Substitutions in a minibinder against a Streptomyces DUF6907 protein

The starting design was a 77-residue minibinder, modelled against a DUF6907 domain-containing protein from Streptomyces. Every structure and binding outcome here was computed rather than measured.

Target: MTIIDRLPQIASDAPVPYTVTDAGNRAADLPAIQPGYRLVPALIGTRSAHQLAYIECANWCTEDHTEYPYMLDDIAHQGDEAHVSVPSFDNAFGVAHCLNARLYSDPASSDPRMRAAHILADDDTPLQAHLTEEMADQLADDFAAFAAHLRRLARSARLANQTAGGAE

Starting design: RRREFAVPTSRGRIIIIRIEIERQEGGFLSVRIRFDDQEVEATSSDDGTVNATLETDNVRIFFFFVPPDGRRRRRRR

Backbone model:
């Protein structure tokens, strides 16, 4: 998707797409957009008092910034979510836990790590984890080891049940 | 010619944005935006659109204004 594809058409009577000029200067270009960002529409303010405007939005962000009016320090970016579900045979809904992860950034945070693109991971609890890319890589290595261990547990359970209930 | 609206922040601070719009010859607009101690001024391009950019602590906000009556572009002389 190009920046032009994301902008409202010039013919709109509401706030129209970009063109920034100095007074009387027709050589205007787009303002220098941060690398890796695009200009998108956003609603700024409250439900009762808001204004359509445009903000810089990370290219990986899938948030529709016009879905709700945003107060200035509530504007954040997040990507598509990846999921892992933990099944349980004695849970009425069949799933006991769900682990989620997505890209995230919060430009209003006083913490530069929160302002940078990073990984937001959470589960069915109110606890959230913010991971740097290095922390996410390390966690991925740990998950690989954990997955191998789960396979060993499954094999052990099969062997135990064969011993208890079956010949051979 | 003057518009003013509040933009709340999640920390409870309210930012007052004052937008002053002056119609120029031919239906062009001049827009002045005040935000805290900052002031930005912009004037219409040839298509009658006014573009203004406001810097805040965390986000750059782009405003695009179209004059209510863009008669200059419709006149042929």
């Amino acid at each position: 998707m190009t920046i032009i594809d994301r902008l409202p058409q010039i013919a709109s009577d509401a706030p129209v797409p970009y063109t920034v000029t100095d007074a009387g200067n027709r050589a205007a270009d787009l303002p220098a957009i941060q690398p890796g960002y695009r200009l998108v529409p956003a609603l700024i303010g409250t439900r009762s008092a808001h204004q359509l405007a445009y903000i810089e939005c990370a290219n990986w962000c899938t948030e529709d910034h016009t879905e709700y009016p945003y107060m200035l320090d509530d504007i954040a970016h997040q990507g598509d979510e990846a999921h892992v579900s933990v099944p349980s045979f004695d849970n009425a809904f069949g799933v006991a836990h769900c682990l989620n992860a997505r890209l995230y950034s919060d430009p209003a945070s006083s913490d530069p790590r929160m302002r940078a693109a990073h990984i937001l991971a959470d589960d069915d609890t109110p606890l959230q984890a913010h991971l740097t890319e290095e922390m996410a890589d390390q966690l991925a290595d740990d998950f690989a080891a954990f997955a191998a261990h789960l396979r060993r547990l499954a094999r052990s359970a099969r062997l135990a049940n064969q011993t208890a209930g079956g010949a051979e | 010619r003057r518009r003013e609206f509040a933009v709340p922040t999640s920390r409870g601070r309210i930012i007052i944005i004052r937008i002053e719009i002056e119609r120029q010859e031919g239906g062009f607009l001049s827009v002045r935006i005040r935000f805290d101690d900052q002031e930005v001024e912009a004037t219409s391009s040839d298509d009658g659109t006014v573009n203004a950019t406001l810097e805040t602590d965390n986000v750059r906000i782009f405003f695009f204004f179209v004059p209510p009556d863009g008669r200059r572009r419709r006149r042929r002389r």

The binder's sixth strand lay along a target strand, with backbone hydrogen bonding between binder F62 and target Y54. The F62 ring rested on target P31, L39, Y54 and E56. Beside it, binder V59 touched target I55, R60 formed a salt bridge with target E56, F63 covered target Q51 and A53, and F64 leaned on target Y54.

On the binder's first strand, F5 met target Q51, V7 met target I44 and L72, and P8 met target T46 and M71. In the binder's loops, S10 hydrogen-bonded to target D74, R11 paired with target D73, and N58 bonded to the backbone of target L72.

The model suggested that R11M/F64N hindered recognition of the target. The design could not be placed reliably. Methionine could not reproduce the salt bridge to target D73, and asparagine offered no ring to target Y54, so either loss may have mattered. The starting design remained the running best.

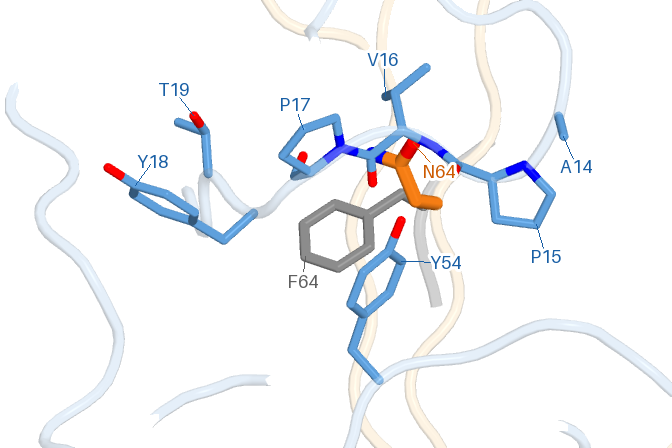
F64N laid onto the starting pose near target P17, Y18 and Y54, with the old side chain gray, the new one orange and target residues blue. The close-ups each come from a single predicted structure, whose polar contacts are dashed; the discussion ignores those that don't recur across predictions.

Taken alone, the F5I variant was predicted to bind about as tightly as the running best. Isoleucine still lay against target Q51, suggesting that this contact did not need a ring. The pose shifted and brought binder N51 and F62 onto target L30, but the substitution was not kept.

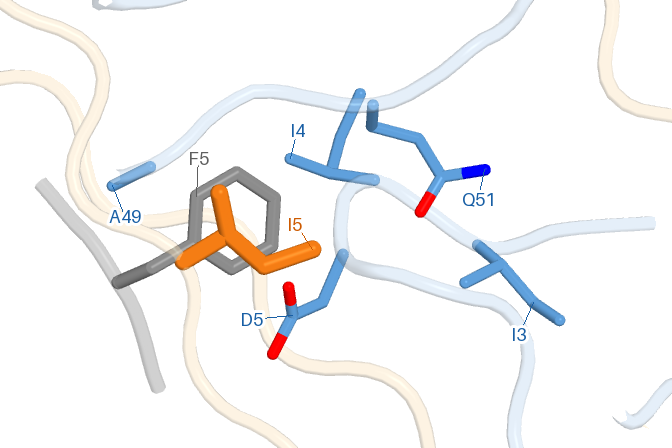
F5I beside target A49 and Q51.

The S44Y/R60M/F62R variant showed reduced predicted binding and was dropped. No dependable pose emerged. Binder S44 had made no lasting contact, whereas R60 had held target E56 and the backbone of target A32. Losing those bonds, or putting a charge into the largely hydrophobic site of binder F62, seemed the likelier cause.

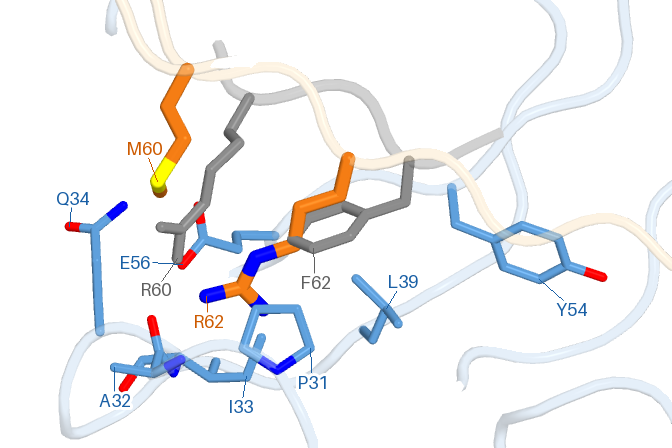
F62R and R60M laid onto the starting pose near target P31, L39, Y54 and E56.

Variant F5A/F62L/F64W behaved in the model as a compromised binder, with an uncertain pose, and was set aside. It shrank the side chains facing target Q51 and L39 while enlarging another beside target Y54. Lost packing and crowding were both plausible and could not be separated.

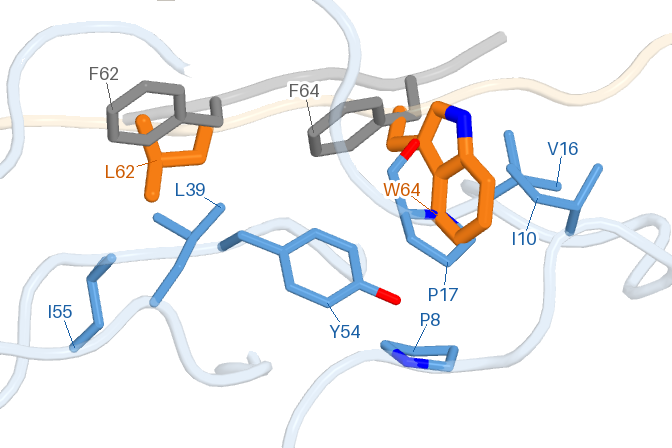
F64W and F62L laid onto the starting pose near target V16, L39 and Y54.

Introducing V59T into the binder lowered its predicted affinity, and the substitution was rejected. Valine had rested on target I55; with threonine, the complex had no trustworthy arrangement. The two side chains are nearly the same shape, so the likely cost was a hydroxyl replacing a methyl against a hydrophobic surface.

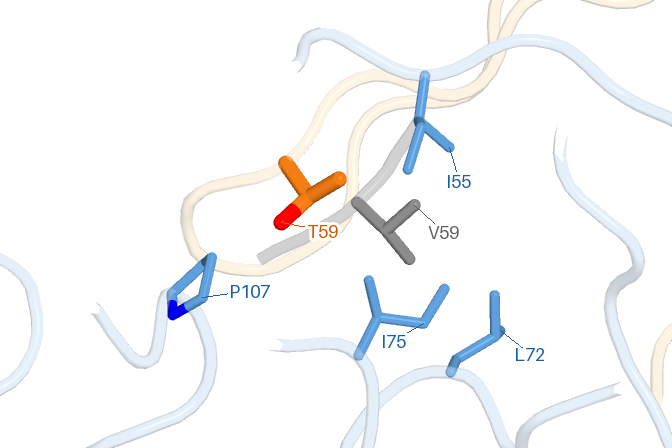
V59T among target I55, L72, I75 and P107.

With V7L/F64P, predicted binding weakened and the pose became unreliable, so neither substitution was kept. Leucine may have fitted poorly where valine had met target I44 and L72. Proline removed the ring beside target Y54 and, lacking a backbone NH, may also have distorted the binder's sixth strand.

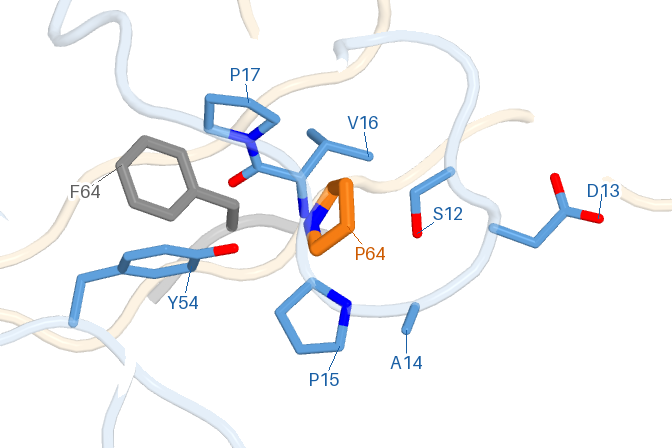
F64P laid onto the starting pose near target A14, V16 and Y54.

The model suggested that F5H/R60M/F64M impaired recognition of the target, and the design was discarded. It had no convincing pose to inspect. The substitutions put a more polar ring by target Q51, removed the charge paired with target E56 and took an aromatic partner from target Y54. Any of these could have contributed.

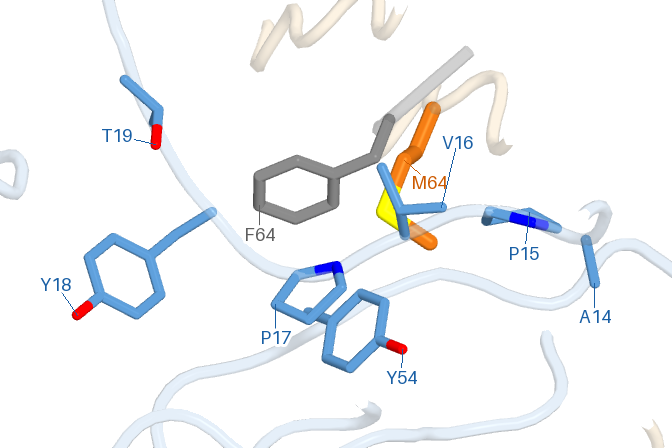
F64M laid onto the starting pose near target P17, Y18 and Y54.

The T43V/F64P variant was expected to bind less tightly than the running best and was not retained. Its placement was again doubtful. Binder T43 had no steady partner on the target, so suspicion fell on the proline and the lost contact with target Y54, although F64P was never tested alone.

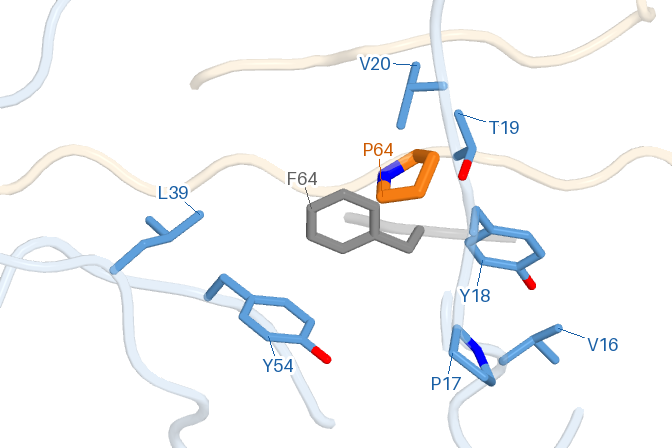
F64P near target Y18, L39 and Y54.

The I61L variant showed improved predicted binding. Isoleucine had only grazed target A53, Y54 and L72, whereas leucine settled against target I44 and L72. Moving the branch one carbon farther from the backbone apparently let the same hydrophobic bulk reach this patch. This design became the running best.

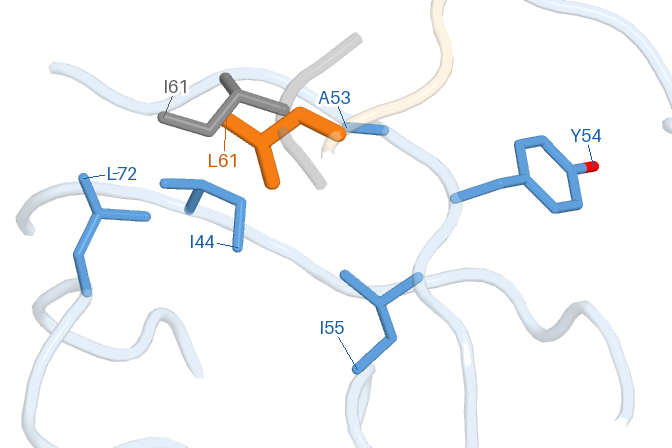
I61L among target I44, A53, Y54 and L72.

Variant N58A/P68E/R72E behaved in the model as a binder equivalent to the running best and was not adopted. Alanine kept contact with target A108 but lost target P107 and the hydrogen bond to the target L72 backbone. Binder P68 had rested on target Y18, while E68 only brushed target P17. Binder position 72 had no steady contact either way. The lost contacts appeared dispensable in this combination.

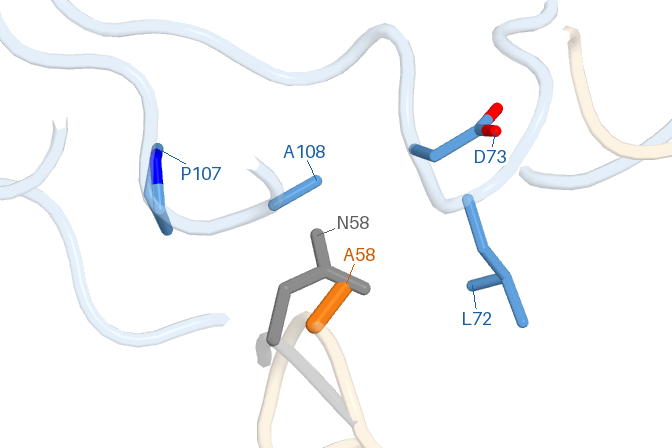
N58A near target L72, P107 and A108.

Introducing F62Y left the predicted affinity about where it was, and the running best stood. Tyrosine preserved the backbone pairing with target Y54 and added a hydrogen bond to target E56. However, the ring lost target L30 and I33, and binder R60 released the backbone of target A32. These changes may have cancelled out.

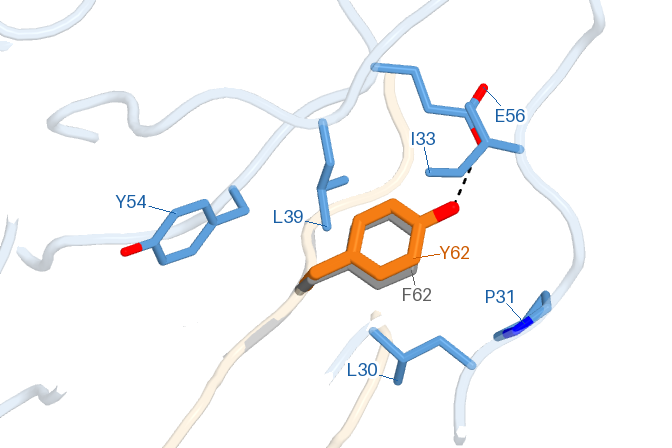
F62Y among target P31, L39, Y54 and E56.

With V59H/R72E, modelled binding weakened, no reliable pose remained, and the pair was dropped. R72E had been tolerated in an earlier combination, which pointed toward the histidine. Like threonine, it brought polarity to where valine had met target I55, and it added bulk too.

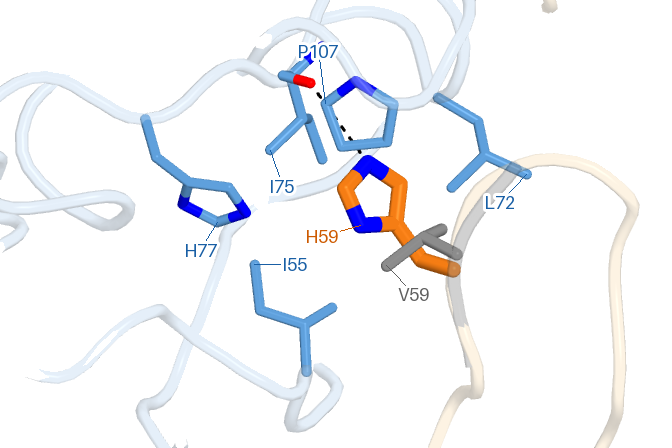
V59H among target I55, L72, I75 and H77.

The model suggested that V7G/F62Y enhanced recognition of the target. Glycine gave up valine's packing against target I44 and L72 and only skimmed target M71, while tyrosine again bonded to target E56. The pose shifted: binder F5 gained target A49, and S10 made backbone and side-chain hydrogen bonds to target D74. Binder P8 lost target M71, and R60 lost target A32.

Because F62Y alone had been neutral, the gain seemed to require glycine, by itself or with tyrosine. Its small size and flexibility may have let the following loop settle against the target. Both substitutions joined I61L in the running best.

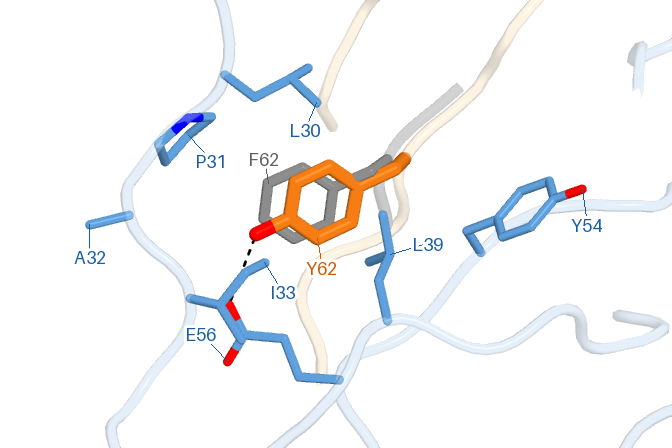
F62Y beside target L30, L39, Y54 and E56.

Taken alone, the N51R variant was predicted to bind about as tightly as the running best and was not kept. Asparagine had scarcely reached target Y18, R26 and L30. In a shifted pose, arginine lay against target R26, where repulsion between like charges may have offset the added contact.

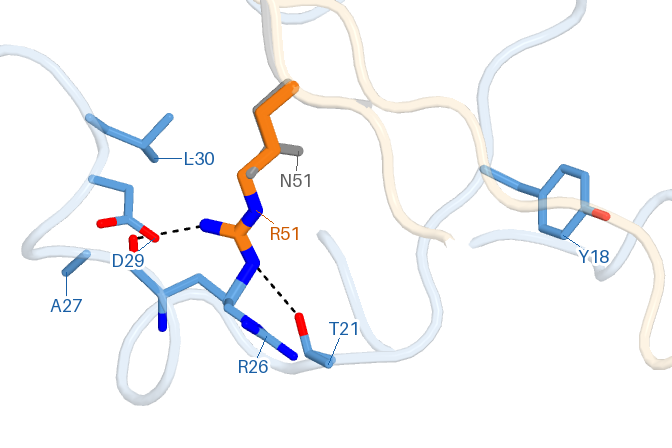
N51R near target Y18, R26, D29 and L30.

The T49I variant showed essentially unchanged predicted binding and was not carried forward. Threonine had touched target Y18 and hydrogen-bonded to target R26; isoleucine did neither. Elsewhere, binder R3 gained a salt bridge with target D13, and target L72 exchanged binder I17 for V59 as a partner. The threonine contacts therefore looked replaceable.

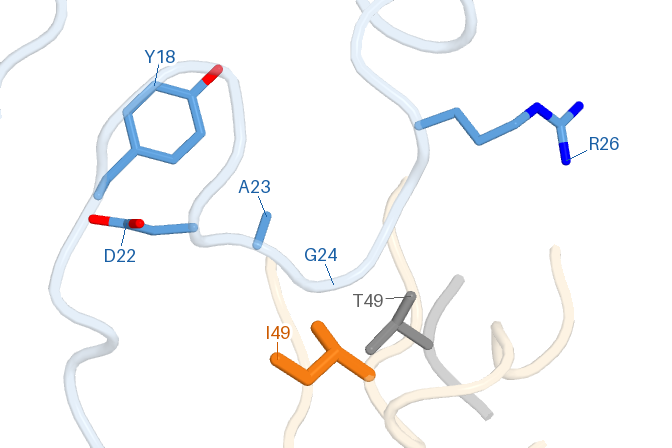
T49I near target Y18 and R26.

Variant R3K/F5I/N51R behaved in the model as an improved binder. Where binder R3 had made only glancing contacts, lysine hydrogen-bonded to target Q51 and the target H50 backbone. Binder I5 kept target Q51 and traded target I44 and A49 for M71. Binder R51 now formed a salt bridge with target D29. Meanwhile, binder I17 lost target L72, and F64 lost target L39.

F5I and N51R had each been neutral alone, though F5I was tested on the starting design. The gain could thus have come from lysine or from the combination. All three entered the running best.

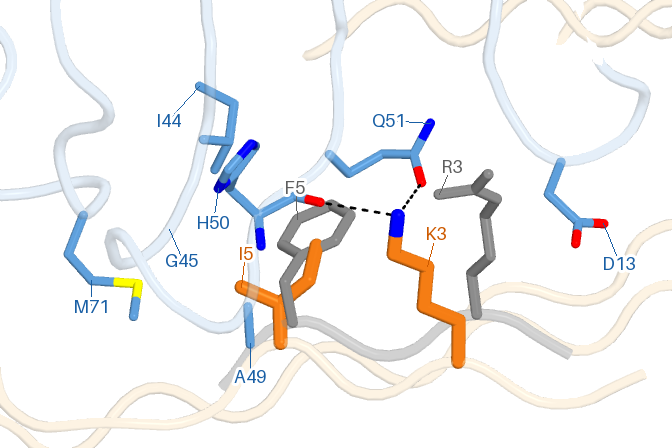
F5I and R3K near target A49, H50, Q51 and M71.

Introducing R11K/T49I/T53V into the binder raised its predicted affinity. Lysine kept arginine's hydrogen bond to the target D73 backbone and its salt bridge, by now with target D106, and added contact with target A108. Binder position 49 had no steady contact before or after, and valine touched target P31 as threonine had. A nonpolar valine may suit that proline better, but these small differences did not clearly explain the gain. The design became the running best.

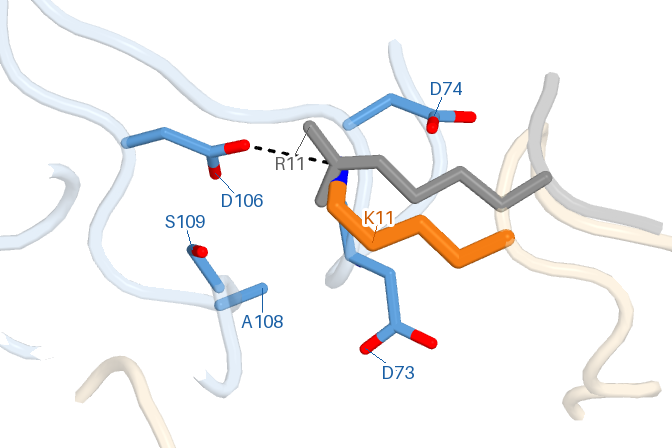
R11K near target D73, D106 and A108.

With T9S/F35I/N58A, predicted binding held steady, and the substitutions were not adopted. Serine kept threonine's hydrogen bond to target D73 but lost target M71. Isoleucine took over phenylalanine's contact with target L72, and alanine again retained only target A108. As the pose shifted, binder I5 traded target M71 for A49, and binder I15 reached target D73, perhaps compensating for the smaller side chains.

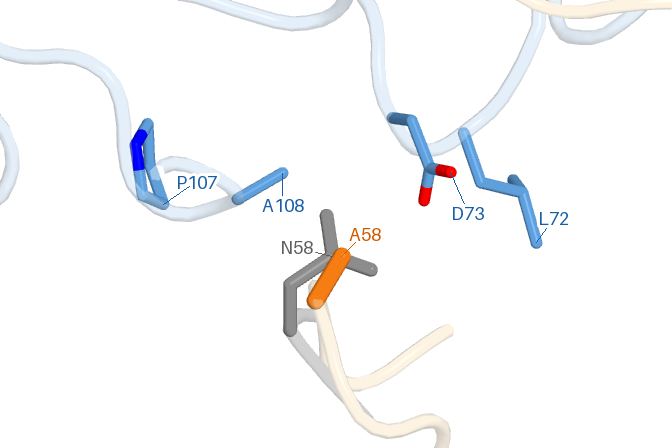
N58A beside target L72, D73, P107 and A108.

The best design overall carried R3K/F5I/V7G/R11K/T49I/N51R/T53V/I61L/F62Y. It was predicted to bind far better than the starting design, and its interface was modelled with confidence.

Final design: RRKEIAGPTSKGRIIIIRIEIERQEGGFLSVRIRFDDQEVEATSSDDGIVRAVLETDNVRLYFFFVPPDGRRRRRRR

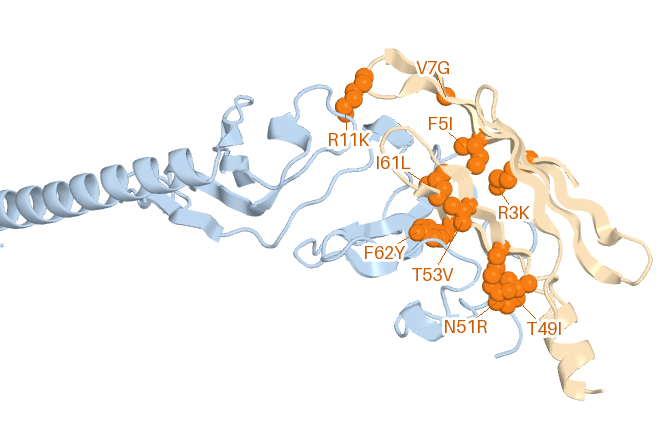
The whole final complex, with the target pale blue, the binder pale orange and side chains that differ from the start as orange spheres.

The predictions favored a binder strand paired with the target backbone at Y54 and lined with mostly hydrophobic side chains. That meant valine at binder position 59 against target I55, leucine at 61 reaching target I44 and L72, and phenylalanine or tyrosine at 62 over target L39 and Y54. The best design also kept R60 opposite target E56, F63 against target Q51 and A53, and F64 against target Y18, L30 and Y54.

Around that strand, the favored combinations had glycine at binder position 7, followed by hydroxyl side chains at 9 and 10 for target D73 and D74, and positive charges at 11 and 13 for target D106 and D73. They placed lysine at 3 by the target H50 backbone, a sizeable hydrophobic residue at 5 against target Q51, and valine at 53 against target P31. Binder positions 35, 49, 51, 58 and 68 appeared more forgiving.

The predictions argued against polar residues at binder position 59, most directly through V59T. They also disfavored every design that replaced binder R60 or F64 or removed the ring at 62, although those substitutions always came with others and their separate costs remained unknown.